# A nanobody against a bacterial DNA polymerase beta domain protein

The starting design is a 114-residue nanobody modelled against a bacterial DNA polymerase beta domain protein region.

Target: MTPLLKEARSRLEETLLAAFPDLQGVYLFGSAASGAPREDSDVDLGLLLPPGGLPPDPWKLGETGARLEGILGRPVDLVDLRRADTVFRHQVVSTGRLLLVRDPRAAAEFEMLTLSFYQKLNEERREILEEIRRTGRVLHP

Starting nanobody: DVQLQESGGGLVQAGGSLRLSCAASGSLLGFIRVGWWRQAPGKEREFVARINQYGFIHLADSVKGRFTISIDSAENTLALQMNRLKPEDTAVYYCFAFNPIKYWGQGTQVTVSS

Predicted complex (target, then binder):
């Protein structure tokens, strides 16, 4: 996957910027990021778009993914990272790779906040489990 | 945590049809993609079909024209319609969902006799 992405990098960036002119960065995640064998053959790209704007049109995300499929010869899925949940974002940041960087400060802030939110989520879960241990009660289904 | 449960596998003669279903404990429309993989004895698991969150469908070349993938949003099930089955389609078929954690079902056996 990495050699294919390196060869097509400028076409990939050009296509993404034409569709999303304010793009701040692109994360590669999933099987392609891990170097794993062809589990599902998809190229998974997380788009970092400015906060506070309107969410991108789902059709535009799908169409742009289809255009990238023509370039890469593999199915491409695009995800709006700022609208993803905390676990999703953490998985992308922790196991993925920052493929393109347009705004390094925005990317660094996104990663810092993602880690912070994930740590908060884990703390809340730990507190629930500690309450169970302290009270001796077993959660019922 | 998401549970996936396949059904519809079985024994069928070559040229026949089967419809696989996959029920999910969470909404299928909330995943980046959902789909089907299969694994024949002694072989690596291979991609069969998927549908992404925008409705775009991708099928492996070996099944194009014979297999159809769909989501029934009312029943929250993923279906794989398999027509003109060949002995080469014999495999355990796995439902999968991606978000970006990968979730796999237990698999359902499809056996195509000549």

All structures and binding outcomes here are computational estimates, not measurements. Numbering runs sequentially along each chain, without an antibody scheme.

The nanobody's Arg33 (CDR1) forms salt bridges with target Asp42, Asp44 and Asp77, and its Arg50 (CDR2) with Asp42 and Asp77. Binder Ile32, Phe98, Asn99 and Pro100 cover a largely hydrophobic patch around target Phe29 and Phe88. Binder Tyr54 and Phe56 lie along a target helix.

Each step is compared with the incumbent, the best design so far.

## Step 1

What does F56R in CDR2 do?

Result: Predicted affinity is much higher, and this variant becomes the incumbent. Phe56 rested against Gly62 and Ala66 of the target helix. Arginine keeps the Ala66 contact and adds a salt bridge to Glu69. That charge pair probably outweighs what is lost, including binder Lys102's hydrogen bond to target Ser31.

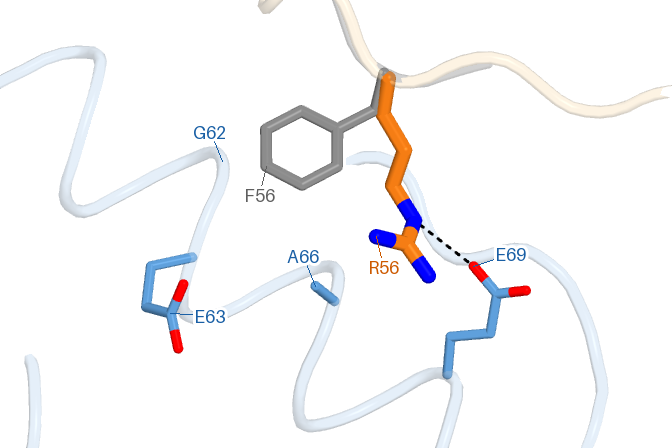
F56R near target Gly62, Ala66 and Glu69, with the old side chain gray, the new one orange and target residues blue. Here and below, any dashes link polar atoms that lie close in one sampled model; the text follows the consensus of the predictions, so the two can differ.

## Step 2

How does H58R/P100G, spanning CDR2 and CDR3, fare?

Result: The pair is expected to reduce affinity and is dropped. Arg58 retains histidine's contact with target Pro75 but loses its hydrogen bond to Glu69. Gly100 only grazes target Phe29, Phe88 and Gln91, where proline fitted closely. Either loss could matter, and a new hydrogen bond from binder Gln53 to the target's Leu78 backbone apparently fails to compensate.

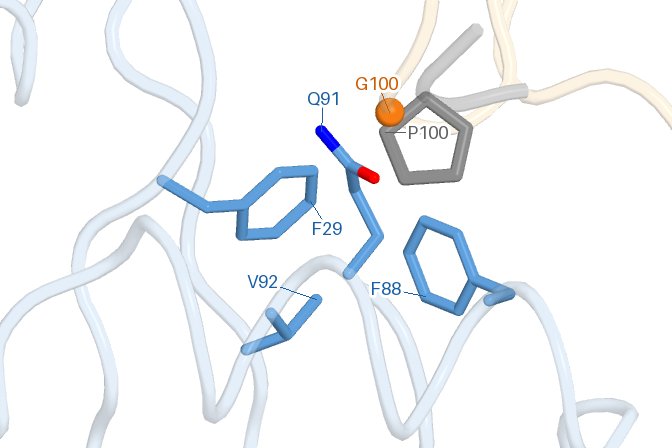
P100G beside target Phe29, Phe88 and Gln91.

## Step 3

What follows from I32Y/R33E in CDR1 with N99W/P100I in CDR3?

Result: The set is predicted to destabilize the complex greatly and is discarded. No reliable pose emerges, so explanations rest on the old contacts. Glu33 would put a negative charge among three target aspartates, while the larger side chains could crowd target Phe88.

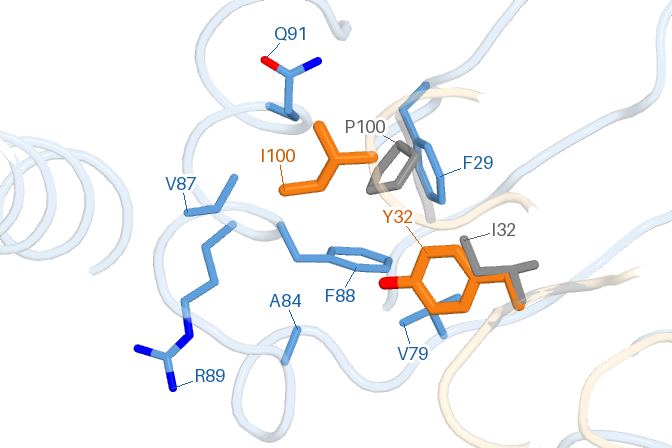
P100I and I32Y laid onto the earlier design's pose, near target Phe29, Val79 and Phe88.

## Step 4

What is the effect of H58R/N99K, in CDR2 and CDR3?

Result: Predicted affinity is higher, and both substitutions carry forward. Arg58 replaces histidine's hydrogen bond to target Glu69 with a salt bridge, still touching Pro75. Lys99 keeps asparagine's contact with target Phe88 and pairs with Asp85. Both suit an acidic surface, though neither earns sole credit. Arg58 made no such bridge in step 2, so its contacts seem to depend on context.

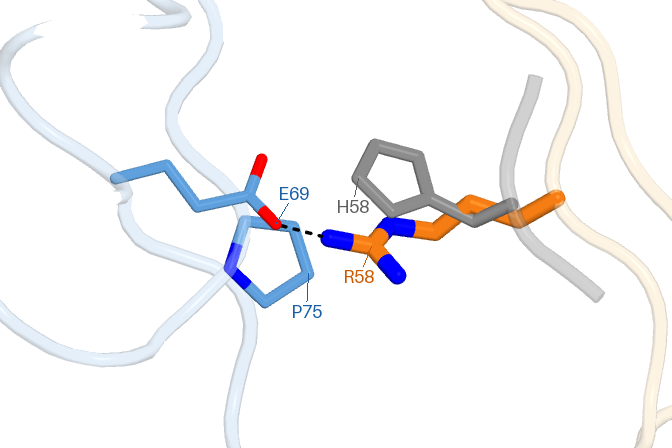
H58R beside target Glu69 and Pro75.

## Step 5

How does N52H/R58L in CDR2 compare?

Result: Predicted affinity is lower, so the incumbent stays. His52 preserves asparagine's hydrogen bond to target Asp77 and adds close contact there. Leu58 still meets target Pro75 but cannot pair with Glu69. The missing salt bridge is the likelier cause, although the substitutions are not separated.

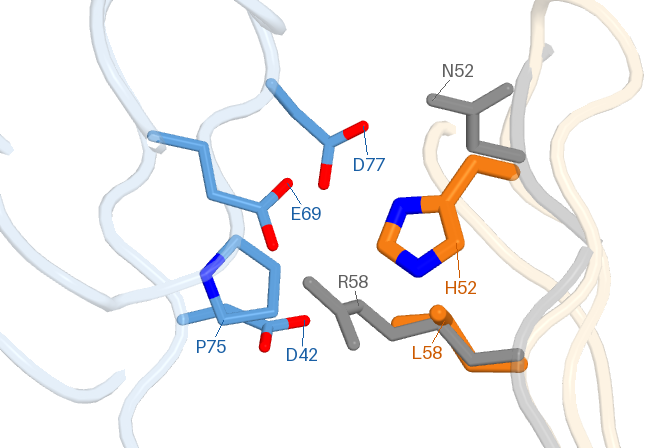
N52H and R58L near target Glu69, Pro75 and Asp77.

## Step 6

What happens with F98R in CDR3?

Result: This substitution is expected to reduce affinity sharply and is not kept. Phe98 lay against target Phe29, whereas arginine only brushes Gly30, Ser31 and Asp44, forming no salt bridge. Even with an aspartate nearby, aromatic packing appears more valuable here than positive charge.

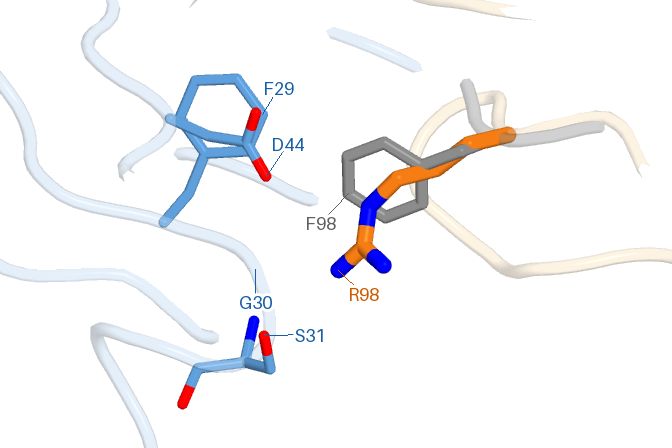
F98R near target Phe29, Gly30, Ser31 and Asp44.

## Step 7

How does I32Y/R56N/R58K/P100Y, across all three CDRs, fare?

Result: Predicted affinity is far lower, leaving the incumbent unchanged. The variant cannot be placed with confidence. Asn56 gives up a charge that paired with target Glu69, and Lys58 shortens the other partner. Two bulky tyrosines may also overfill the space beside target Phe29 and Phe88.

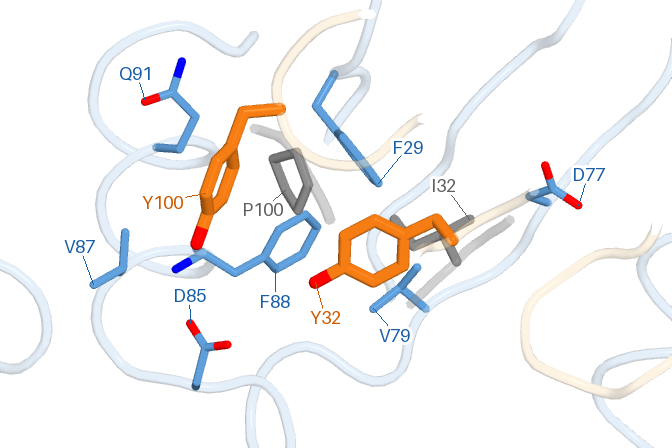
I32Y and P100Y near target Phe29, Val79, Phe88 and Gln91.

## Step 8

What does R33K/R50L/R58K/P100R do across the three CDRs?

Result: A large destabilization is predicted, and the set is dropped. Its binding geometry is uncertain. Lys33 stays positive but lacks the broad guanidinium group with which arginine engaged three target aspartates. Leu50 cannot pair with target Asp42, Lys58 may reach Glu69 less well, and Arg100 brings charge to the aromatic patch.

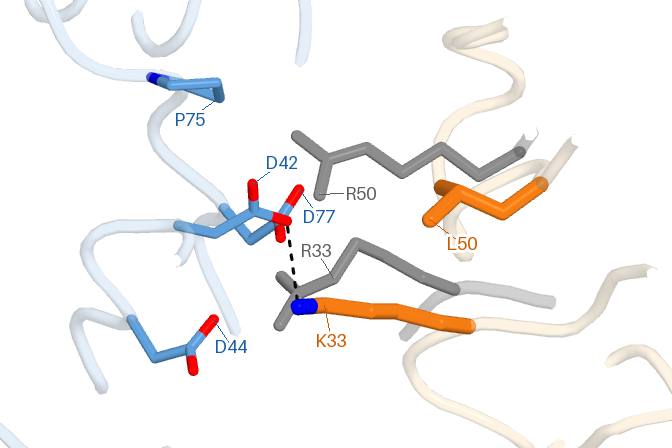
R33K and R50L near target Asp42, Asp44, Pro75 and Asp77.

## Step 9

What comes of L29A/I32L in CDR1 with F98Y/P100G in CDR3?

Result: These substitutions are expected to reduce affinity and are set aside. Binder position 29 makes no consistent target contact either way. Leu32 keeps target Phe29, Val79 and Phe88 but loses Asp77. Tyr98 only skims target Phe29, and Gly100 loses it while hardly reaching Phe88 and Gln91. Looser packing over this patch is a plausible cause.

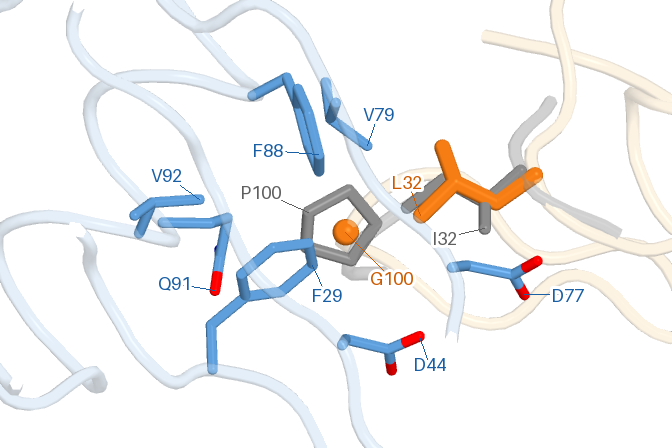
I32L and P100G near target Phe29, Asp77, Val79 and Phe88.

## Step 10

How does R33K/R56F/R58G/P100Y, involving every CDR, compare?

Result: Predicted affinity falls steeply, and the incumbent remains. No dependable pose is found. Phe56 and Gly58 remove both charged partners of target Glu69, while Lys33 alters the contact with the aspartates and Tyr100 adds bulk beside target Phe88. Their separate costs are unknown.

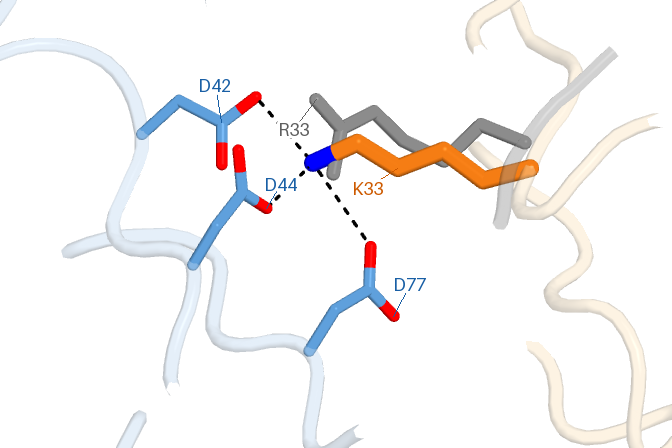
R33K beside target Asp42, Asp44 and Asp77.

## Step 11

What is the effect of I32V/Q53M/K99N/K102D, spread over the three CDRs?

Result: The set is predicted to stabilize the complex and becomes the incumbent. The smaller Val32 keeps target Asp77 and Phe88 but releases Phe29 and Val79. Asn99 retains target Phe88 without the Asp85 salt bridge. Met53, like glutamine, only brushes target Leu78 and Val79, and position 102 has no lasting contact before or after.

Elsewhere, binder Tyr54 gains packing against target Leu78, and binder Phe98 against Gly30. The nanobody may settle slightly differently, but the contacts do not clearly explain the gain.

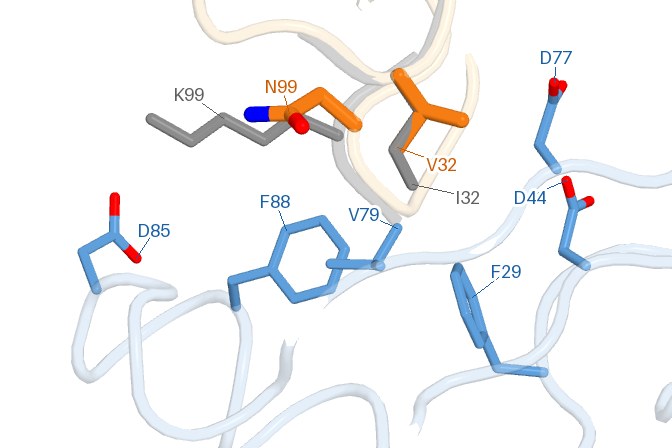
I32V and K99N near target Phe29, Asp77, Asp85 and Phe88.

## Step 12

What follows from R33G/R50T/F98Q/I101A, across all three CDRs?

Result: Affinity is expected to be much lower, so none is retained. The pose is unresolved. Gly33 and Thr50 remove the charges facing the target's aspartate cluster. Gln98 gives up the ring beside target Phe29, and Ala101 shortens a side chain that met target Gln91.

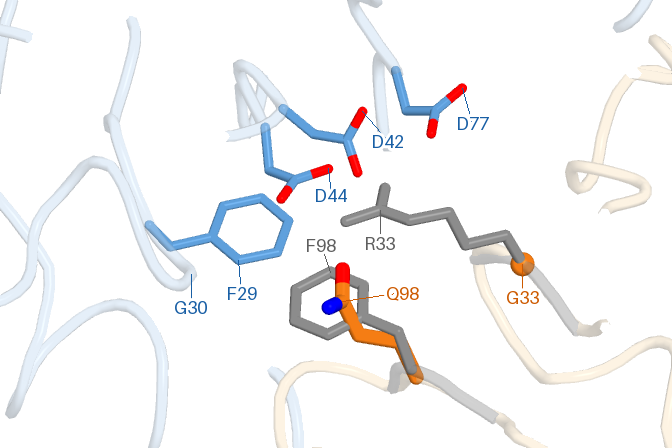
F98Q and R33G laid onto the earlier design's pose, near target Phe29, Asp42, Asp44 and Asp77.

## Step 13

What does P100I in CDR3 do?

Result: It is predicted to destabilize the complex strongly and is dropped. Isoleucine keeps target Phe88 and Gln91 but loses Phe29, and binder Ile101 loses its own contact with Gln91. Hydrophobicity alone seems insufficient. Proline's compact ring and restricted backbone may shape the loop to fit, consistent with the glycine, tyrosine and arginine variants.

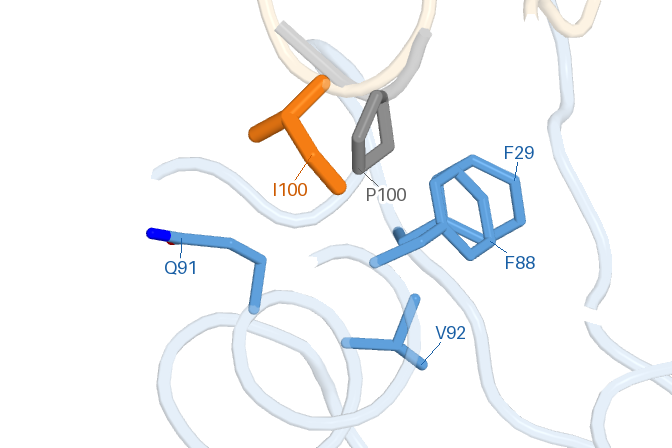
P100I beside target Phe29, Phe88 and Gln91.

## Step 14

How does R50K/N52D/R58I in CDR2 with F98S in CDR3 fare?

Result: Predicted affinity is far lower, and the incumbent holds. The model offers no trustworthy placement. Asp52 could repel target Asp77, to which asparagine hydrogen-bonded. Lys50 may pair less well with target Asp42, Ile58 cannot bridge to Glu69, and Ser98 is probably too small to cover Phe29.

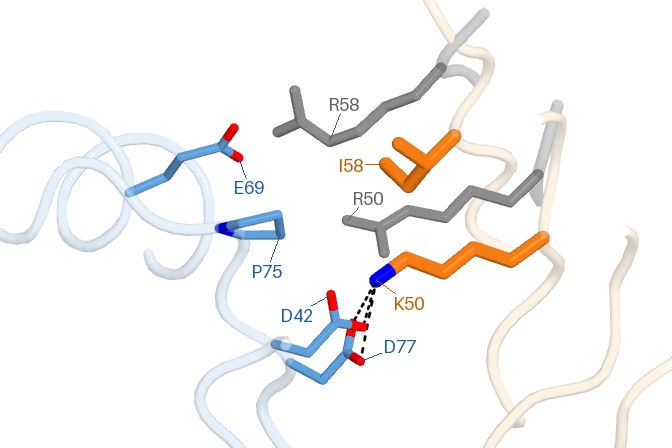
R50K and R58I near target Asp42, Glu69 and Pro75.

## Step 15

What happens with M53L/Y54R/R56M in CDR2 and F98E in CDR3?

Result: The set is expected to reduce affinity greatly and is discarded. Its orientation is uncertain. Met53 contributed little contact, but Tyr54 lay against target Pro58, Leu61, Gly62 and Leu78 and hydrogen-bonded to the Leu78 backbone, a fit arginine is unlikely to reproduce. Met56 forfeits the salt bridge to target Glu69, and Glu98 would place negative charge near Asp44.

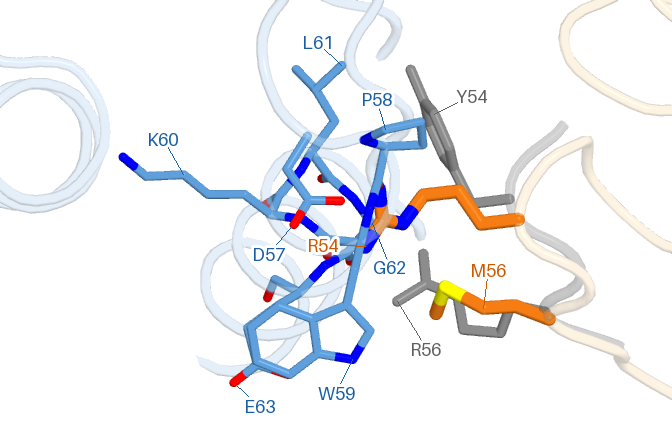
Y54R and R56M laid onto the earlier design's pose, near target Pro58, Leu61 and Gly62.

## What this target wants from a binder

The best design comes from step 11 and carries I32V/Q53M/F56R/H58R/K102D relative to the start. Its predicted affinity is much higher than the starting design's, and its interface is modelled confidently.

Final nanobody: DVQLQESGGGLVQAGGSLRLSCAASGSLLGFVRVGWWRQAPGKEREFVARINMYGRIRLADSVKGRFTISIDSAENTLALQMNRLKPEDTAVYYCFAFNPIDYWGQGTQVTVSS

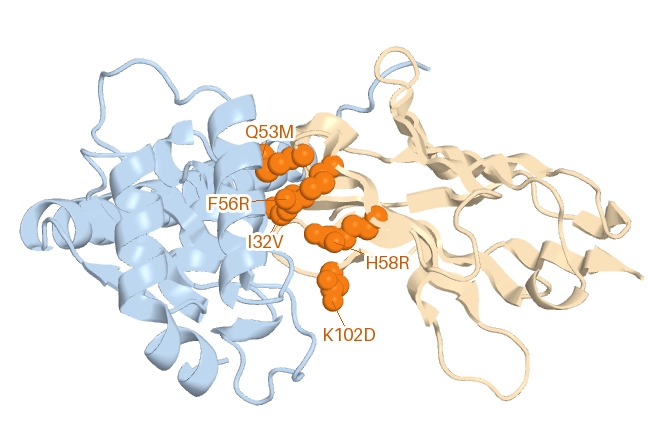
The final complex, with the target pale blue, the binder pale orange and side chains differing from the start as orange spheres.

The predictions favor positive charge where it can reach an acidic partner. Binder Arg56, the only gain isolated by a single substitution, pairs with target Glu69, as does Arg58. Binder Arg33 engages target Asp42, Asp44 and Asp77, supported by Arg50 at Asp42 and neutral Asn52 at Asp77. Every variant altering position 33 or 50 scores much lower in predicted affinity, though always with other substitutions present.

On the less polar surfaces, the predictions favor precise shape. Binder Phe98 and Pro100 cover target Phe29, and single substitutions at either carry a large predicted cost. A small branched residue at binder position 32 suits target Phe88, while binder Tyr54 supplies both a ring and a hydrogen bond near target Leu78. The salt bridge from binder position 99 appears dispensable.

The predictions argue against replacing Pro100 or Phe98 and, less directly, against adding bulk near target Phe88, placing acidic residues opposite the aspartate cluster, or assuming that lysine can stand in for arginine.